# Reshaping a minibinder's interface with a DUF4388 protein

The target is a DUF4388 domain-containing protein from unclassified Nitrospirota.

Target sequence: MARIRSFADVLRELHEAKKSGQLFVLVLESSEDLIRIYLKNGEIYYVSYGSATGQDALDIVEYYTFDNATFVEGSTPPAGVVASNFQTEKFISLMAKADKKVRVP

Starting binder: SEAANLRAAEGSKRIAKQLLERIDADPELKRLFDRFKGGRKRIDLDNAPDDAIIEYPAYLILNLSRIADRSGSESIYDRVISILDEVLAANQ

Computed backbone of the complex, before any changes:
Amino acid sequence: MARIRSFADVLRELHEAKKSGQLFVLVLESSEDLIRIYLKNGEIYYVSYGSATGQDALDIVEYYTFDNATFVEGSTPPAGVVASNFQTEKFISLMAKADKKVRVP
Amino acid sequence: SEAANLRAAEGSKRIAKQLLERIDADPELKRLFDRFKGGRKRIDLDNAPDDAIIEYPAYLILNLSRIADRSGSESIYDRVISILDEVLAANQ
């Protein structure tokens, strides 16, 4: 049985473990598009959902209900992605404030 | 880097192929997955861009988990969990 976890706690765990890779989130509203959160050494440096990226993605993801998430360890995204210095703890705080929860498979 | 992305895409391709093989080997699960409304067409893993290949196992994992949860069947749920556990363990 998948466990329901605070999304902020999932992010903090990845942050503290200094994980590198991509955290993918499936929202209830879609089976096609995934929220992508890119981490390098535990730091979030890029967020996207569909065509929305960076700050635009932050505004959009607040309106979605998260369903489940999975982390895939891996390298950086494709060339040309400019790292925005998201304050990782600020993003974690936003997810906590929004009370986002996910099932982890 | 391009080299790191190629390695990530190769690993992701291996996982995706194994997940698809397990889905296709289970007629009931294949029917549920193929009938799944709102999902993507299966991608061409040999010709897709690396970022699409890297995403695709996550897409499969998350939608399999959703299908298992919504099936109302302990048997389907258990088989999906077994597939996920076995494929992910084999590719650690």

All structures and binding outcomes here are computed predictions, untested by experiment.

## Helix 3 and the target's strands

The first trial makes the change R70H in binder helix 3, where Arg70 only grazes the target's Leu28. Predicted binding is greatly reduced. The variant cannot be placed reliably on the target, a result that so faint a contact does not explain.

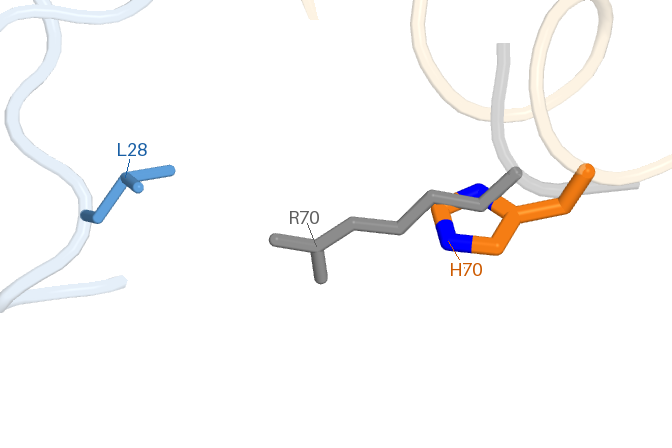
R70H beside target Leu28, with the old side chain in gray, the new one in orange and the target in blue. Dashes in these pictures mark polar contacts in a single prediction; the text follows the consensus of the predictions, so the two can differ.

Next comes N5F/N63I. Binder Asn5, in helix 1, hydrogen-bonds to the target backbone at Pro77, and binder Asn63, in helix 3, does so at Ser31. The pair scores far below the starting design, with no dependable binding mode. Neither hydrophobic replacement can form a side-chain hydrogen bond, a plausible cause, though their effects cannot be separated.

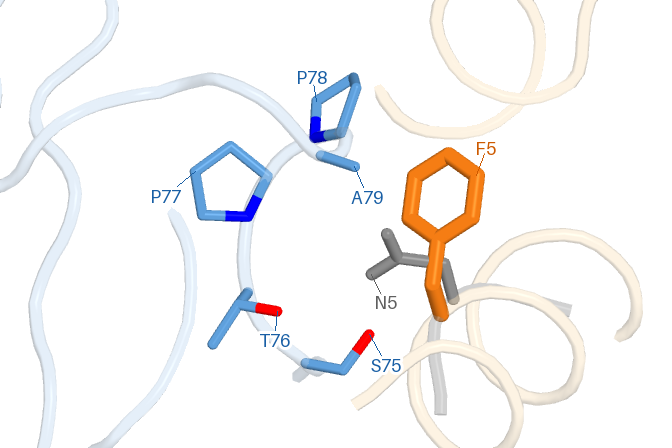
N5F overlaid on the earlier pose, near target Ser75, Thr76, Pro77 and Pro78.

I54Q/E55K alters neighbors in helix 3. Binder Ile54 brushes target Gln22 and Phe24, while binder Glu55 rests against target Phe24, Leu34 and Arg36, forming a salt bridge with the arginine. Predicted affinity decreases sharply, and no convincing complex emerges. Lysine probably repels target Arg36, although the polar glutamine may contribute too.

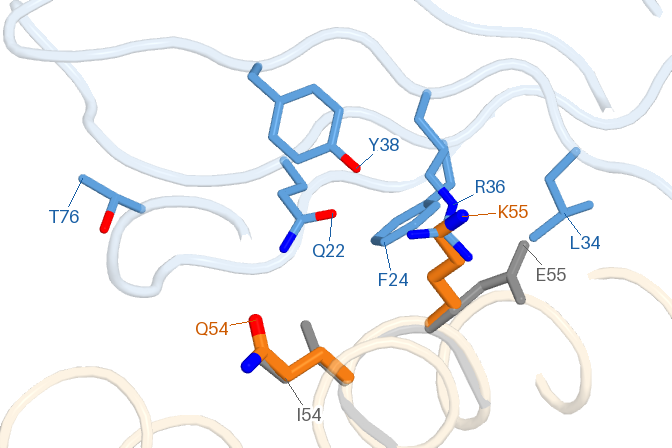
I54Q/E55K overlaid on the earlier pose, with target Gln22, Phe24, Leu34 and Arg36.

E55H replaces the same salt-bridging glutamate on its own. This variant is predicted to bind far worse, and its placement is uncertain. Histidine is mostly neutral, which suggests that losing glutamate's charge and fit is costly even without a charge reversal.

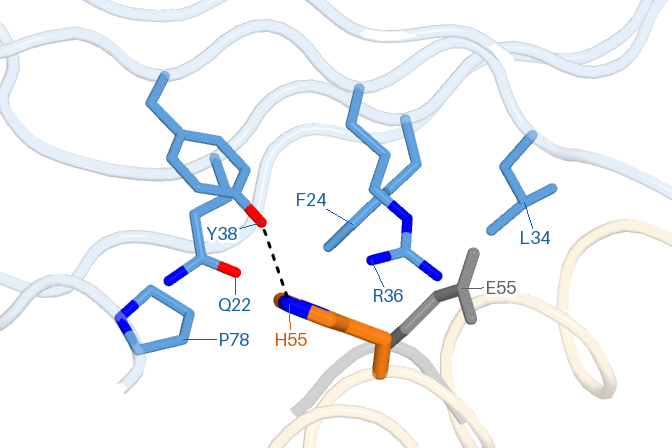
E55H among target Phe24, Leu34, Arg36 and Tyr38.

A58V enlarges binder Ala58, which lies against target Phe24 one helical turn further along. It comes out far behind in the prediction. Valine keeps that contact, but binder Glu55 leaves the ring, and binder Leu62 and Asn63 lose their hydrogen bonds to target Asn68 and Ser31. New polar contacts from binder Asp69 and Arg70 do not compensate. The branched side chain likely lacks room and shifts the helix. The starting design remains the current lead.

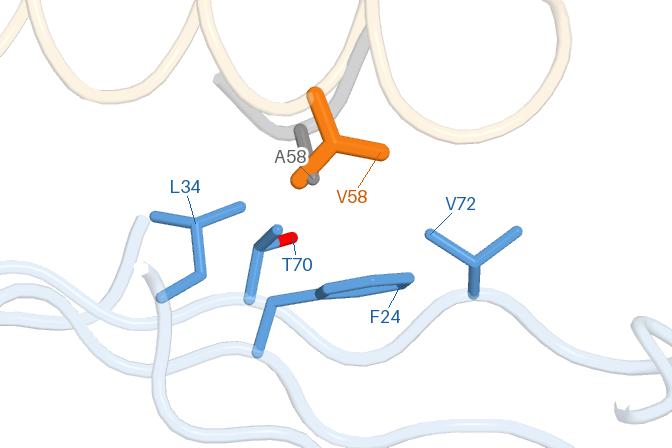
A58V with target Phe24, Leu34, Thr70 and Val72.

## The edges of the interface

S65R/D69N changes the later part of helix 3. Binder Ser65 skims target Asn68, Arg103 and Pro105, and binder Asp69 forms a salt bridge with that arginine. Predicted binding is improved, and this becomes the current lead. Binder Arg65 now lies along target Asn68 and Pro105 and hydrogen-bonds to the target backbone at Ala69. These gains seem to outweigh losing both the salt bridge and binder Tyr77's hydrogen bonds to the target's N-terminus, but neither change can be credited alone.

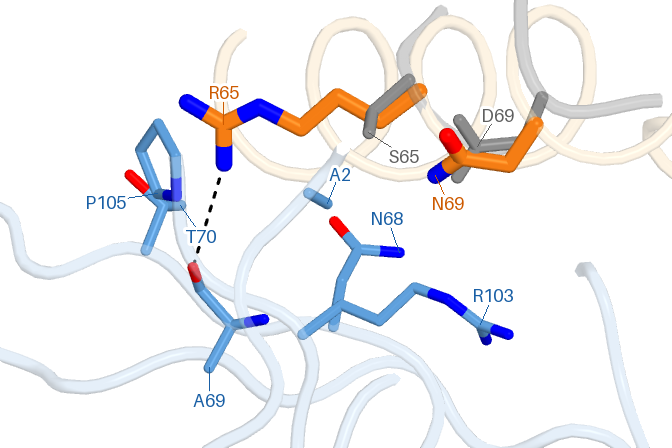
S65R/D69N with target Asn68, Ala69, Arg103 and Pro105.

G11R adds a side chain in helix 1, where binder Gly11 has no lasting contact with the target. The variant scores above the current lead and replaces it. Binder Arg11 hydrogen-bonds to the backbone of target Glu73, and binder Ala8 settles against target Ser75. Arginine's reach probably helps, and replacing a flexible glycine may also steady the helix.

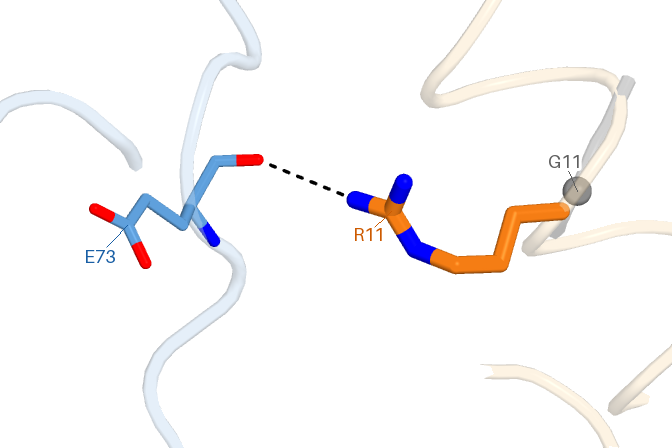
G11R and target Glu73.

R70H is now tried on this lead, in which binder Arg70 still only grazes target Leu28. Predicted binding is essentially unchanged, so the change is not kept. The histidine hydrogen-bonds to target Asp67, while binder Arg66 loses its salt bridge to that aspartate and its bond to target Ser31. With some added packing elsewhere, gains and losses may cancel. The contrast with the first trial shows how much a change's predicted effect can depend on the surrounding sequence.

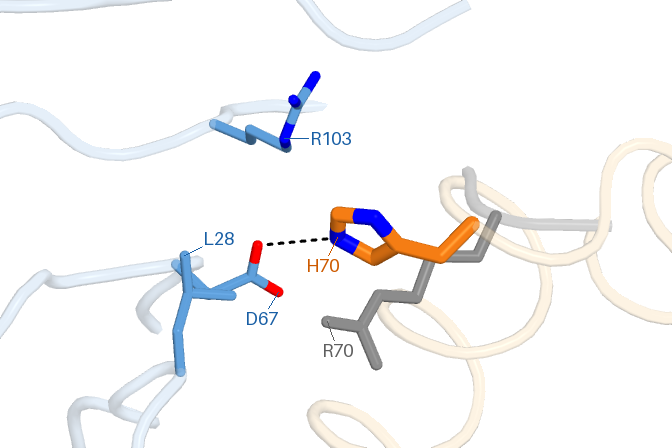
R70H with target Leu28, Asp67 and Arg103.

## Around the target's Ser31 loop

Y59R/R66E changes two helix 3 residues. Binder Tyr59 lightly touches target Ser31, Glu32 and Leu34. Binder Arg66 lies across target Leu26 and Leu28, hydrogen-bonds to target Val27, Ser30 and Ser31, and pairs with target Asp67. The prediction puts this variant far behind. Binder Arg59 gains contacts with target Glu32 and Leu34, but binder Glu66, despite a salt bridge to target Arg103, sits near the negative target Asp67. That repulsion and the lost hydrogen bonds are likely causes, though the trial isolates neither change.

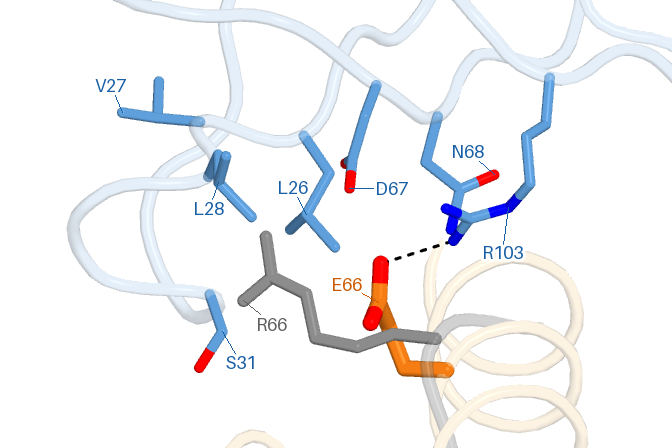
R66E with target Leu26, Val27, Ser31, Asp67 and Arg103.

R40N shortens a binder loop residue that leans on target Glu32 and hydrogen-bonds to its backbone. Predicted affinity decreases, so the arginine stays. Binder Asn40 makes no stable contact, presumably because it cannot reach. Contacts elsewhere also disappear, including the salt bridge from binder Asp51 to target Arg36, so this loop may help orient the whole binder.

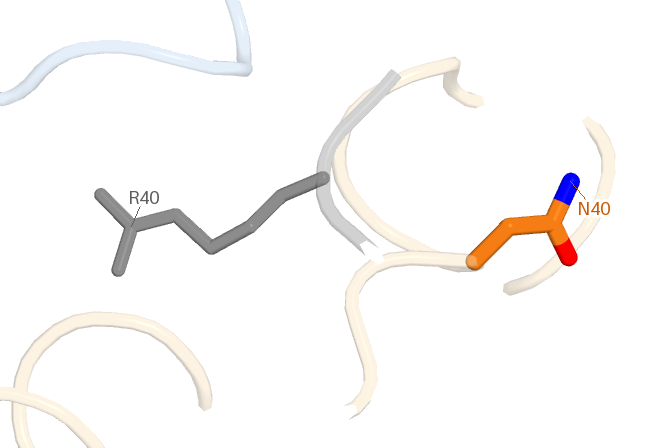
R40N, with the old binder overlaid on the new pose and no target residue close enough to draw.

## Helix 1 and the flanking contacts

N5Q lengthens binder Asn5, which in the current lead hydrogen-bonds to both the backbone and side chain of target Thr76. The variant is predicted to bind better and is carried forward. Glutamine retains those bonds and also fits against target Ser75 and Thr76. Its extra methylene group appears to add packing while preserving the amide chemistry that the earlier phenylalanine lacks.

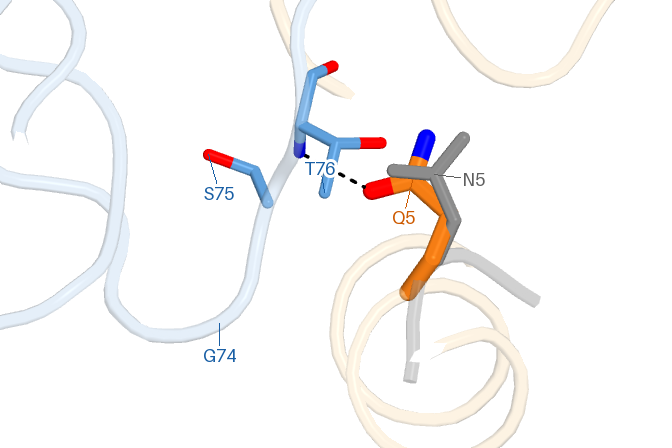
N5Q beside target Gly74, Ser75 and Thr76.

K37S/R70H replaces two residues with marginal contacts: binder Lys37, in a loop near target Glu32, and binder Arg70, near target Leu28. Together they score below the current lead. The serine just brushes target Ser31. The histidine again bonds to target Asp67, while binder Arg66 loses its salt bridge and trades a backbone bond at target Ser30 for one at target Leu28. Competition for the aspartate may matter, but a similar exchange is neutral in the previous R70H trial, so K37S or the altered background could be responsible.

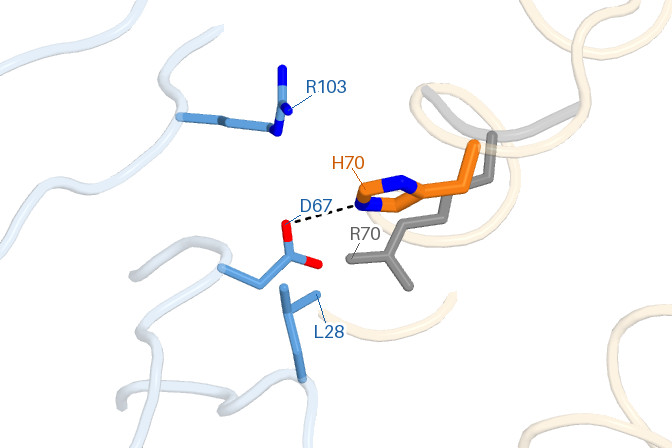
R70H near target Leu28, Asp67 and Arg103.

A8S/Y59F adds one hydroxyl group and removes another. Binder Ala8 sits against target Ser75, and binder Tyr59 skims target Ser31, Glu32 and Leu34. Predicted binding is reduced. The phenylalanine keeps the same light contacts, but the serine meets the target only loosely, and binder Glu55 loses its salt bridge to target Arg36. Alanine may suit this close approach better, although the missing tyrosine hydroxyl could also count.

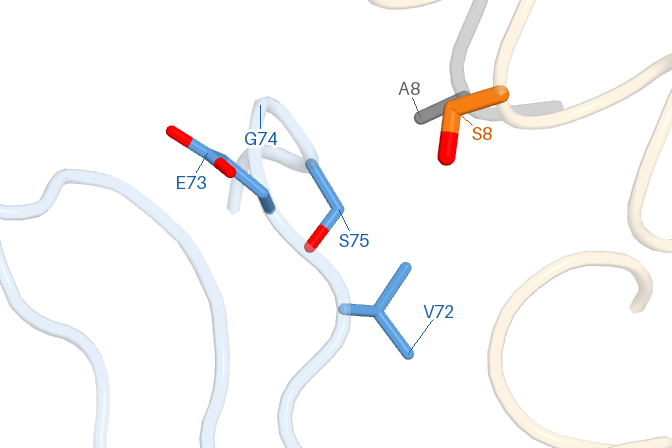
A8S with target Val72, Glu73, Gly74 and Ser75.

## Helix 2 and the middle of helix 3

R35E reverses the charge of binder Arg35, a helix 2 residue with no consistent target contact. It scores about level with the current lead and is not adopted. The glutamate also stays clear of the target, which probably explains the tolerance. Binder Tyr77 gains a hydrogen bond to the backbone of target Ala2, without evident benefit.

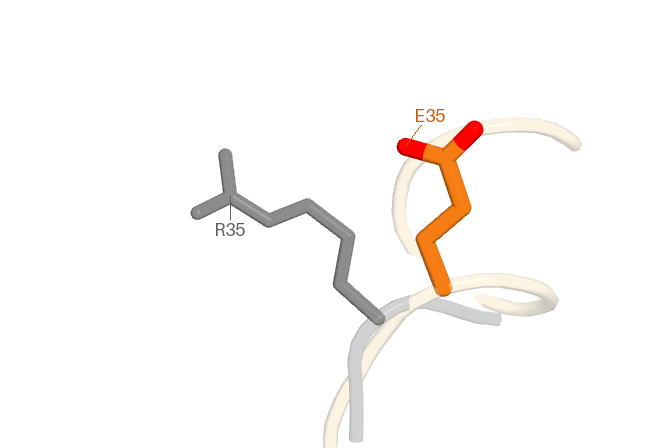
R35E, with no target residue near enough to show.

N63A/R66H replaces binder Asn63, which bonds to the backbone of target Ser31, and binder Arg66, which engages target Leu26, Val27, Leu28, Ser30 and Asp67. The variant comes out behind in the prediction. The alanine has no steady partner. The histidine still touches target Leu26 and hydrogen-bonds to target Asp67, but the backbone bonds and salt bridge are gone. Either shortened side chain could plausibly loosen the hold on this loop.

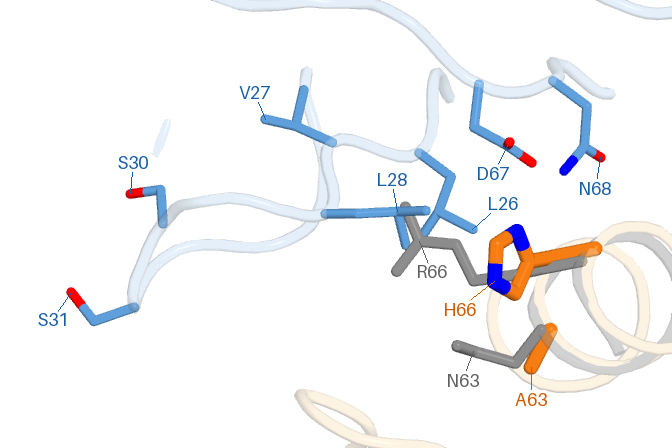
N63A/R66H with target Leu26, Val27, Ser30, Ser31 and Asp67.

A58E/N63W puts larger residues at binder Ala58, against target Phe24, and binder Asn63, beside target Ser31. Predicted affinity decreases steeply, and the binder finds no reliable position. A charge crowded against the aromatic ring would fit the tight space inferred from A58V, though the bulky tryptophan may also interfere.

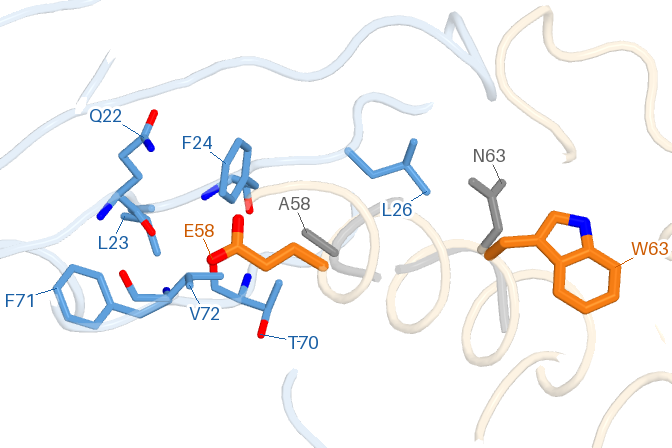
A58E/N63W overlaid on the earlier pose, with target Phe24, Leu26, Thr70 and Val72.

## What the target wants from a binder

The best design carries N5Q/G11R/S65R/D69N. It is predicted to bind far better than the starting design, with a confidently modelled interface.

Final binder: SEAAQLRAAERSKRIAKQLLERIDADPELKRLFDRFKGGRKRIDLDNAPDDAIIEYPAYLILNLRRIANRSGSESIYDRVISILDEVLAANQ

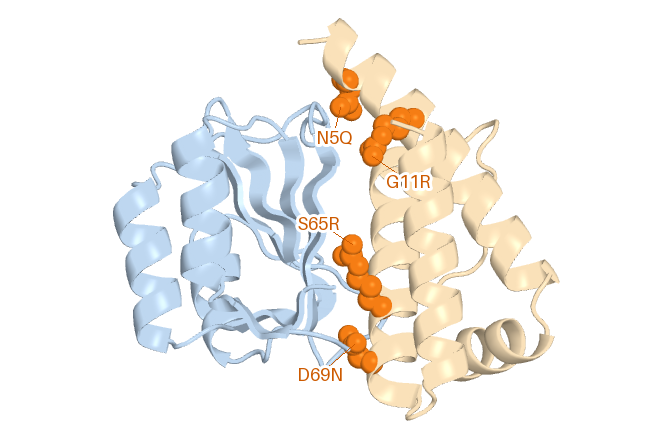
The final complex, with the target in pale blue, the binder in pale orange and the changed side chains as orange spheres.

The predictions favor keeping helix 3 close against the target's strands. Binder Ile54, Ala58 and Leu62 cover target Phe24, with the leucine, never varied here, also reaching target Leu26 and Leu34. This patch appears to want nonpolar side chains, and a very small one at binder position 58. Beside it, acidic binder Asp51 and Glu55 pair with target Arg36.

Around that center, the predictions favor polar side chains that reach the target's backbone: arginine at binder positions 40, 65 and 66, asparagine at 63 and glutamine at 5. Binder Arg66 also matches the charge of target Asp67, while binder Arg65 is supported only together with D69N. In binder helix 1, Ala8 supplies close packing, and Arg11 is favored although its bond to target Glu73 is not among the final design's steady contacts.

The predictions argue against enlarging binder Ala58, removing the charge of binder Glu55 or shortening binder Arg40. Paired changes also caution against replacing binder Asn63 or Arg66, and histidine at binder position 70 brings no predicted gain in any background tried.